# An antibody Fv against a gammaproteobacterial addiction module protein

## The starting interface

The starting design was an antibody Fv that lay across two helical stretches of its target, an addiction module protein from Gammaproteobacteria, and over the loop between them. Structures and outcomes alike came from computational prediction, and none was confirmed by experiment.

Target sequence: MSAQTLRQQVHHIADELPPEATWDDVLYQVELHASIERGLAQVRAGNTIPAEDVRAQLQAELKATQ

Starting design: VH: QVQLVQSGAEVKKPGASVKVSCKAFGYTFTHYPIHWVRQAPGQGLEWVGWIRVLGGPTRYAQKFQGRVTMTRDTSISTAYMELSRLRSDDTAVYYCARQHGITLAITIGYWGQGTMVTVSS VL: DIQMTQSPSSVSASVGDRVTIACQASQSVSNYLNWYQQRPGKAPQLLIYKASNLQSGVPSRFSGSGSGTDFTLTINSLQPEDFATYYCQQGFYLPATFGGGTKLEIK

Computed backbone of the complex, before any changes:
């Protein structure tokens, strides 16, 4: 999956700011995008749980709550 | 694949507190805010507030300010809502819900099954 | 707080009919208007976000339009599973606020 460039992501943050947005909201969005990019780098490096393992974890949790 | 599973129904007396849990599955818990929305029996939907799980300030609707606290435990992908000084008009189904996307505008994409909280004397 | 007014409060229609539900905001919310479906006894589900975008898995017979203060949800060719209550919600200002709902009854 191709990713947007950093410039495109920053433009998107600005374009989607609601009228009550604060600098704290902007800081949050920047940190969030950085966190997502760090997570994607981990997936590309093979350092995260595959999707099928996540599904199995969900099924186990659902059984435990019955 | 996104799923939110809430704690079971509660019956409380006026003046008590209730704490509802919401366990998240199928996505990166820290990437999306969790909203809380309530629905009194036979009534519409009312936004209670949200918590940005990654960090940043929690926001509550003004009518709940001072009585509601939203928290999370990222180690178990679980959000909580605690409502204190309960009164009979707090009787409602309380939903946790994940935001649809990552932008600041509020769109609620995925809902838990709801937790009925009944406040009666 | 932004007041959201839905009309009608209820509607009865037959399978195959076209139904239109209106939502009006007390001031402009740009295109940050969402629609939810709630079937009896179930949690709400997102149908349409940002006025006109269908959520994944929502049938194409649902559509949304509008911007600013006036928004419309349209259901073409009603199906039996469309019996539900529909809510609009603005996400432009805090607190997020919902319309009063429109109950759709299928004849």
């Amino acid at each position: 999956m191709s990713a947007q460039t950093l410039r495109q992501q920053v433009h998107h943050i600005a374009d989607e700011l609601p009228p009550e947005a604060t600098w704290d909201d902007v800081l949050y969005q920047v940190e969030l995008h950085a966190s997502i990019e760090r997570g994607l780098a981990q997936v590309r490096a093979g350092n995260t749980i595959p999707a099928e393992d996540v599904r199995a974890q969900l099924q186990a949790e659902l059984k435990a709550t019955q | 694949q996104v799923q939110l599973v809430q704690s079971g129904a509660e019956v409380k007396k006026p003046g008590a507190s209730v704490k509802v849990s919401c366990k998240a599955f199928g996505y990166t818990f820290t990437h999306y805010p969790i909203h809380w929305v309530r629905q009194a029996p036979g009534q519409g939907l009312e936004w209670v507030g949200w918590i940005r799980v990654l960090g940043g300030p929690t926001r509550y609707a003004q009518k709940f300010q001072g009585r509601v606290t939203m928290t999370r435990d990222t180690s178990i992908s679980t959000a909580y809502m605690e409502l204190s000084r309960l009164r009979s008009d707090d009787t409602a189904v309380y939903y946790c819900a994940r935001q649809h996307g990552i932008t600041l505008a509020i769109t609620i994409g995925y809902w838990g099954q709801g937790t009925m909280v009944t406040v009666s004397s | 707080d932004i007041q959201m007014t839905q009309s009608p409060s209820s509607v009865s229609a037959s399978v195959g009919d076209r139904v239109t539900i209106a939502c009006q905001a007390s001031q402009s919310v740009s295109n940050y208007l969402n629609w939810y479906q709630q079937r009896p006894g179930k949690a709400p589900q997102l149908l349409i976000y940002k006025a006109s975008n269908l959520q994944s898995g929502v049938p194409s017979r649902f559509s949304g339009s509008g911007s600013g203060t006036d928004f419309t949800l349209t259901i073409n060719s009603l199906q039996p599973e469309d019996f539900a209550t529909y809510y609009c919600q603005q996400g432009f200002y805090l607190p997020a606020t919902f319309g009063g709902g429109t109950k759709l009854e299928i004849k």

Numbering is sequential along each chain. Binder residues carry H: for the heavy chain or L: for the light chain, and target residues have no prefix.

On the heavy side, H:His31, H:Leu54 and H:Ile102 gathered around Leu32, while H:Arg52 paired with Asp25 and leaned on Tyr28. H:Thr103 touched Glu16, and H:Leu104 sat among Pro18, Asp25 and Gln29. On the light side, L:Tyr32 and L:Lys50 held Glu16, and L:Phe92, L:Tyr93 and L:Leu94 followed the loop from Pro18 to Glu20.

## CDR-H2 and CDR-H3 on the target helix

Round 1 combined H:p.Leu54Asn/H:p.Ile102Leu. H:Leu54 had rested on Tyr28 and Leu32, and H:Ile102 had touched Leu32 and made a backbone hydrogen bond to Gln29. Following these mutations, the binder was predicted to bind about as strongly as before, and the start remained the running best.

H:Asn54 only grazed Tyr28. H:Leu102 kept the old contacts and also reached Glu61, Ala64 and Thr65, with a hydrogen bond between its backbone and that of Ala64. A loss at one site may have offset a gain at the other, but neither mutation was tried alone.

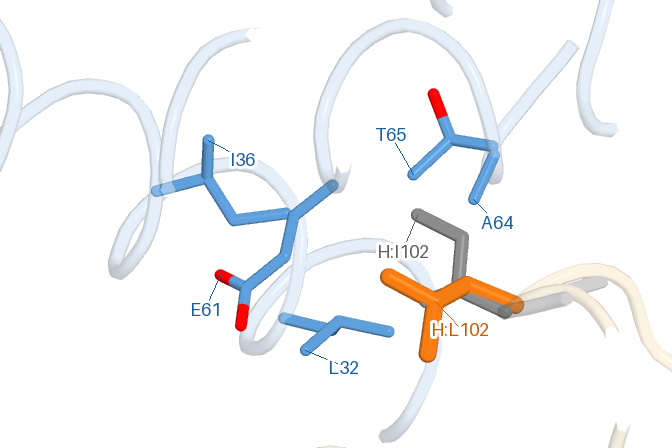
H:p.Ile102Leu near Leu32, Ile36, Glu61, Ala64 and Thr65, with the old binder laid onto the new pose, the old side chain gray, the new one orange and target residues blue. Dashes in these pictures mark polar contacts in a single prediction; the text follows the consensus of the predictions, so the two can differ.

Round 2 examined H:p.Arg52His, replacing the arginine that formed a salt bridge with Asp25 and lay against Tyr28. Predicted binding was diminished by it, and the mutation was dropped. The variant could not be placed reliably on the target. Histidine is shorter and mostly neutral, so it probably could not sustain the charge pairing.

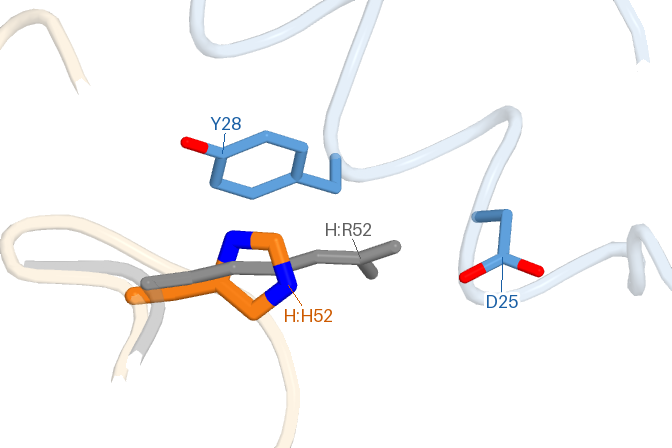
H:p.Arg52His beside Asp25 and Tyr28, with the variant laid onto the earlier design's pose.

## CDR-L1 at Glu16 and CDR-H2 at Leu32

Round 3 introduced L:p.Tyr32Glu where the tyrosine had hydrogen-bonded to Glu16. Mutated in this way, the binder was expected to bind about as strongly, and the running best stood. L:Glu32 placed a negative charge close to that of Glu16, and L:Phe92 lost contact with Pro18. Both changes looked unfavorable, so the contacts did not explain the tolerance.

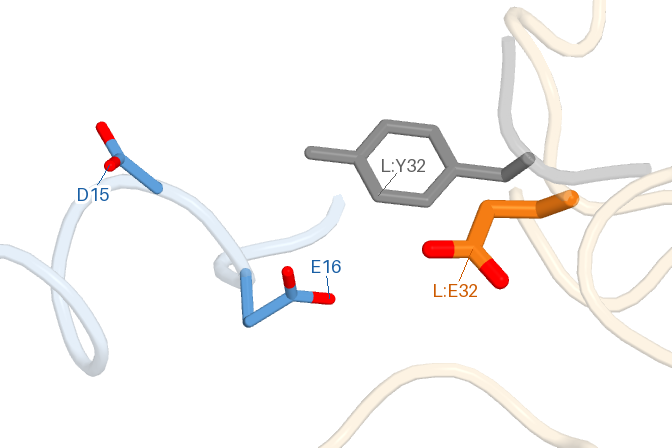
L:p.Tyr32Glu beside Asp15 and Glu16.

Round 4 made H:p.Leu54Glu, at the leucine lying on Tyr28 and Leu32. As a result, computed affinity decreased sharply, and leucine was retained. No dependable pose emerged. A likely cause was the cost of pressing a carboxylate against a nonpolar patch, perhaps with repulsion from nearby Glu31.

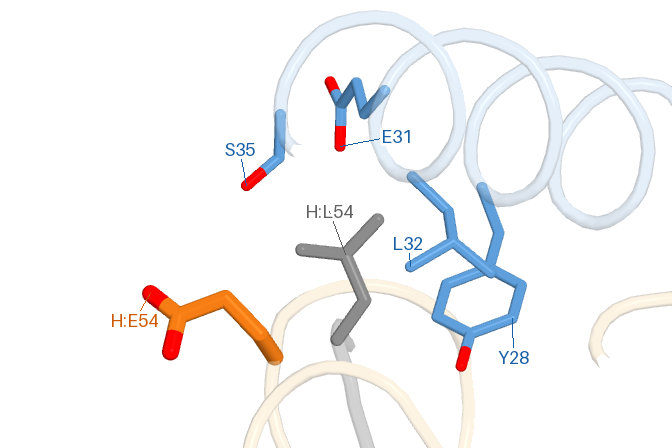
H:p.Leu54Glu with Tyr28, Glu31, Leu32 and Ser35.

## CDR-L3 on the loop and CDR-H1 on the helix

Round 5 tested L:p.Leu94Asp, at a leucine that made a backbone hydrogen bond to Glu20. Following the mutation, modelled binding was about as strong as before, leaving the running best unchanged. L:Asp94 kept the same bond, which presumably depended little on the side chain.

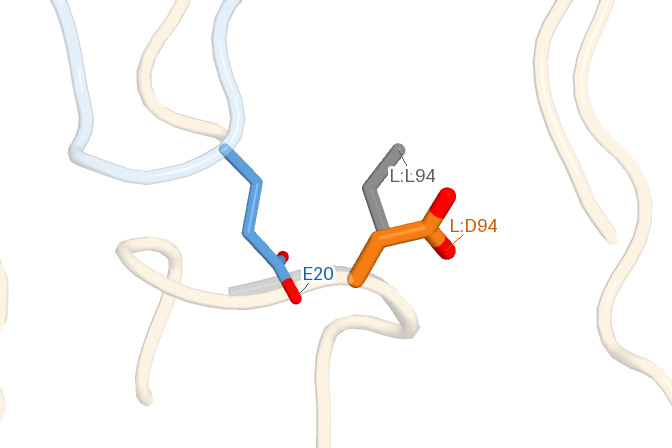
L:p.Leu94Asp beside Glu20, with the old binder laid onto the new pose.

Round 6 examined L:p.Tyr93His, where the tyrosine had covered Pro19 and Glu20. Predicted binding was essentially unaffected by it, and it was not carried forward.

L:His93 kept that packing and added a hydrogen bond to Glu20. The pose shifted, so that H:Thr103 hydrogen-bonded to Glu16 and H:Ala105 met the same residue through packing and a backbone hydrogen bond. Meanwhile H:Ile102 left Leu32 and L:Phe92 left Pro18. The new polar contacts may simply have balanced the lost nonpolar ones.

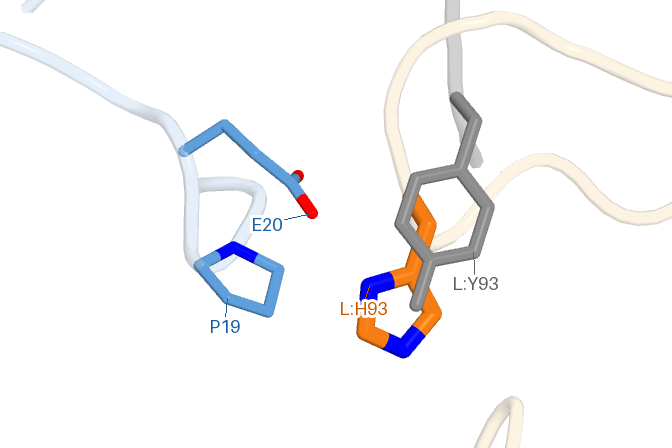
L:p.Tyr93His beside Pro19 and Glu20.

Round 7 combined H:p.His31Tyr/L:p.Phe92Tyr. The histidine had touched Leu32, and the phenylalanine had lain on Pro18 and Pro19. With both mutations, the binder was predicted to bind more strongly, and it became the running best.

In a shifted pose, H:Tyr31 reached Ile36 as well as Leu32, while L:Tyr92 stayed on the prolines. Wider coverage of the helix's nonpolar face was a plausible reason, although the gain could not be assigned to either mutation alone.

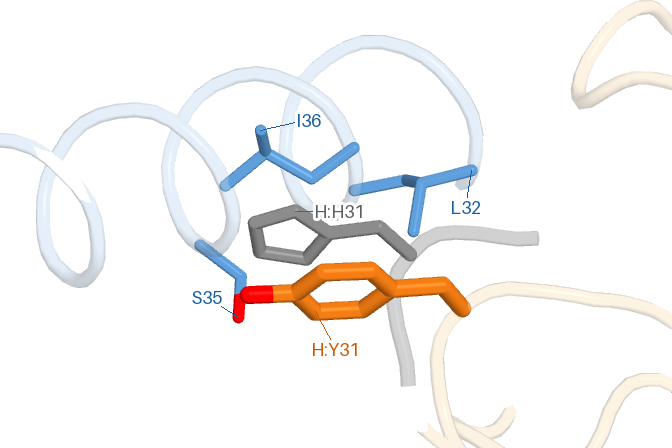
H:p.His31Tyr with Leu32, Ser35 and Ile36.

Round 8 made L:p.Leu94Tyr, at the leucine that held Glu20 only through a backbone hydrogen bond. As a result, predicted affinity increased, and this variant became the running best.

L:Tyr94 preserved the bond and also packed against Glu20, and H:Tyr31 gained contact with Leu58. The broad ring probably offered a packing surface that neither leucine nor aspartate had supplied.

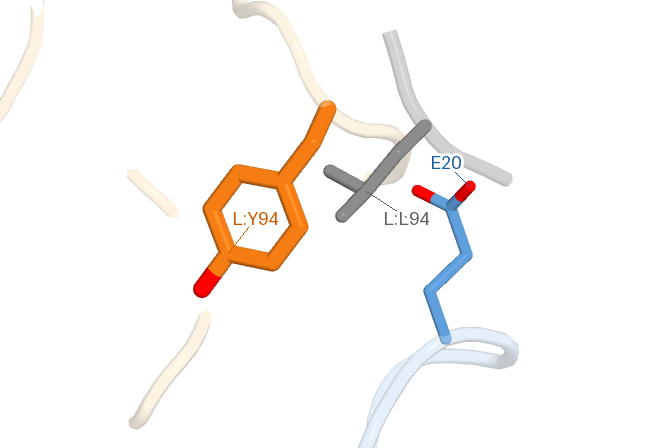
L:p.Leu94Tyr beside Glu20.

## Around Asp25, Glu16 and the prolines

Round 9 tested H:p.Arg52Tyr, at the arginine that paired with Asp25 and leaned on Tyr28. Following the mutation, the binder was computed to bind more weakly than the running best, so arginine stayed.

H:Tyr52 still touched Tyr28 but offered Asp25 a hydrogen bond in place of the salt bridge. H:Leu54 also lost the contacts it then had with Glu31 and Leu32. Together with the histidine result, this suggested that the site needed a long, positively charged side chain.

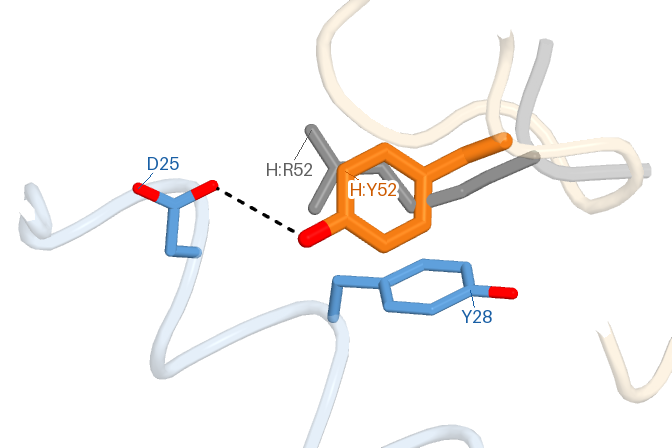
H:p.Arg52Tyr beside Asp25 and Tyr28.

Round 10 examined L:p.Tyr32Leu, at the tyrosine hydrogen-bonded to Glu16. Modelled binding was diminished by it, and it was set aside.

L:Leu32 touched Glu16 without bonding to it. H:Leu104 gained Leu17 and L:Tyr94 gained Pro18, but H:Leu54 came away from Glu31 and Leu32, and L:Tyr93 from Glu20. Because glutamate had been tolerated here in the starting design, the missing hydrogen bond was unlikely to be the whole explanation. The packing lost elsewhere may have contributed.

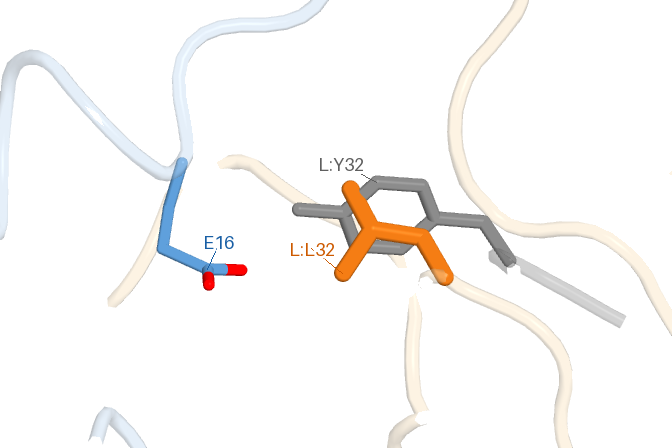
L:p.Tyr32Leu beside Glu16.

Round 11 introduced L:p.Tyr92Leu where the ring had rested on Pro18 and Pro19. So mutated, the binder was expected to bind about as strongly, and the running best kept its tyrosine. L:Leu92 covered the same prolines, while H:Tyr31 traded Leu58 for Val54. Nonpolar contact seemed sufficient here, with or without an aromatic ring.

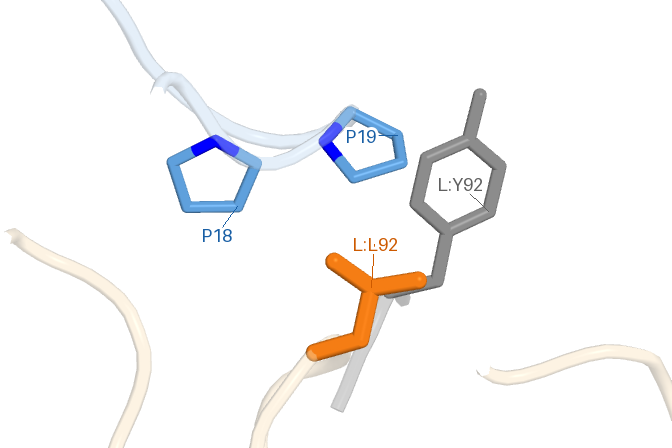
L:p.Tyr92Leu beside Pro18 and Pro19.

Round 12 combined H:p.Pro33Asn/H:p.Arg59Leu. In the running best, H:Pro33 just brushed Tyr28 and H:Arg59 formed a salt bridge with Asp25. As a result of the pair, predicted affinity decreased steeply, and neither mutation was kept.

The variant's pose was too uncertain to read. Removing a positive charge near an acidic surface could have hurt, as could losing a proline that may have stiffened CDR-H1, and the two effects could not be separated.

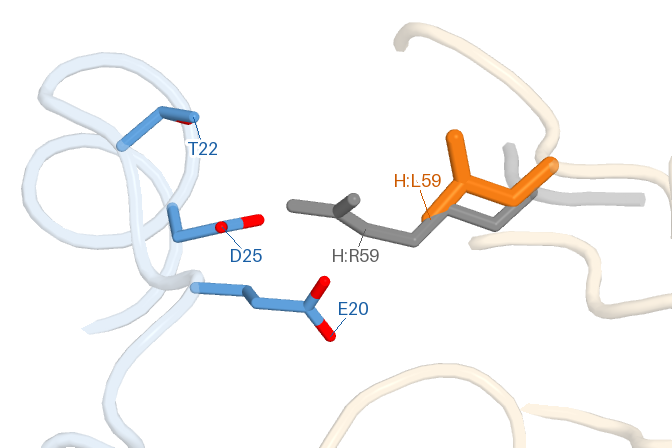
H:p.Arg59Leu near Glu20, Thr22 and Asp25, with the variant laid onto the earlier design's pose.

Round 13 tested H:p.Arg59Tyr/L:p.Tyr93Phe, changing the arginine paired with Asp25 and the tyrosine on Pro19 and Glu20. Following these mutations, the binder was predicted to bind far more weakly, and the running best stood.

H:Tyr59 found no stable contact with the target, and L:Phe93 held only Pro19. H:Leu54 also lost Glu31, and L:Tyr92 lost Pro18. This round and the previous one both removed H:Arg59, which cast suspicion on that change, but a second mutation accompanied it each time.

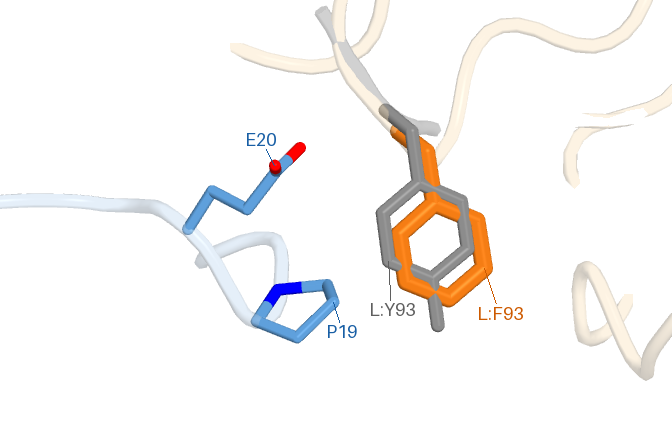
L:p.Tyr93Phe beside Pro19 and Glu20.

## The heavy chain at Ile36 and Asp24

Round 14 examined H:p.Tyr31Asn, at a tyrosine that spanned Leu32, Ser35, Ile36 and Leu58 in the running best. Computed binding was diminished by it, and tyrosine was retained. H:Asn31 reached only Leu32. This single mutation supported the inference that a large ring suited this mostly nonpolar surface better than a short polar side chain.

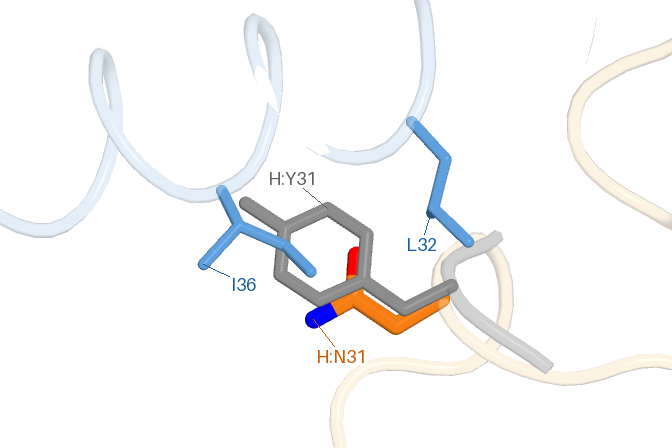
H:p.Tyr31Asn beside Leu32 and Ile36, with the old binder laid onto the new pose.

Round 15 introduced H:p.Pro57Lys where the proline had sat against Asp24. With this mutation, the binder was predicted to bind more strongly, and it became the running best.

H:Lys57 formed a salt bridge with Asp24. H:Tyr31 lost Leu32 and Leu58, and H:Arg59 no longer paired with Asp25. Giving Asp24 a charged partner apparently outweighed those losses, although a loop freed of its proline may also have helped.

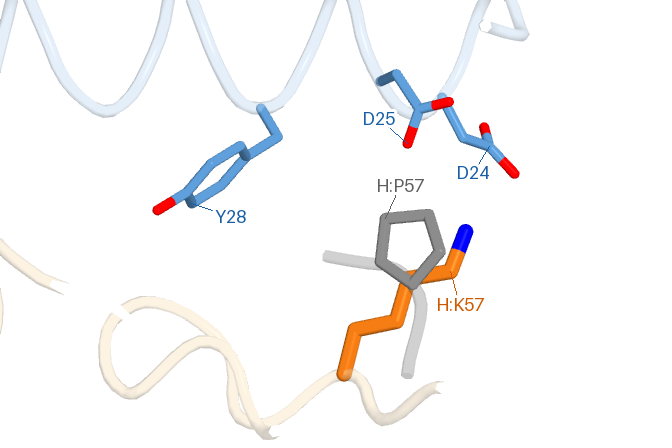
H:p.Pro57Lys with Asp24, Asp25 and Tyr28.

## The interface as a whole

The highest-ranked design carried H:p.His31Tyr/H:p.Pro57Lys/L:p.Phe92Tyr/L:p.Leu94Tyr. It was predicted to bind far more strongly than the start, and its interface was modelled with confidence.

Final design: VH: QVQLVQSGAEVKKPGASVKVSCKAFGYTFTYYPIHWVRQAPGQGLEWVGWIRVLGGKTRYAQKFQGRVTMTRDTSISTAYMELSRLRSDDTAVYYCARQHGITLAITIGYWGQGTMVTVSS VL: DIQMTQSPSSVSASVGDRVTIACQASQSVSNYLNWYQQRPGKAPQLLIYKASNLQSGVPSRFSGSGSGTDFTLTINSLQPEDFATYYCQQGYYYPATFGGGTKLEIK

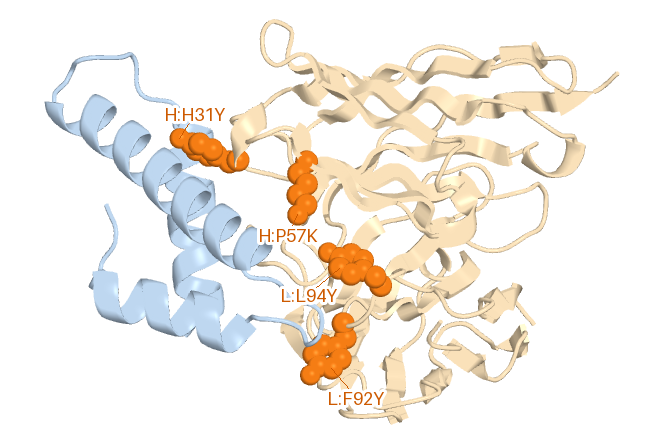
The whole final complex, with the target pale blue, the binder pale orange and the side chains that differ from the start as orange spheres.

The predictions favored positive side chains facing the target's acids, with H:Arg52 at Asp25 and H:Lys57 at Asp24. Along the helix they favored a large aromatic ring, H:Tyr31, on Ile36 and a nonpolar side chain, H:Leu54, on Leu32. Over the loop they favored a ring against Glu20, as L:Tyr94 supplied, while L:Tyr92 could give way to leucine and L:Tyr93 to histidine. H:Ile102, H:Thr103, H:Leu104 and the salt bridge from L:Lys50 to Glu16 also lined the final interface, but none was varied alone.

The predictions argued against an acid in place of H:Leu54, histidine or tyrosine for H:Arg52, a small polar residue for H:Tyr31, and leucine for L:Tyr32. They also suggested caution in replacing H:Arg59, although that evidence came only from paired mutations and its salt bridge was absent from the final pose.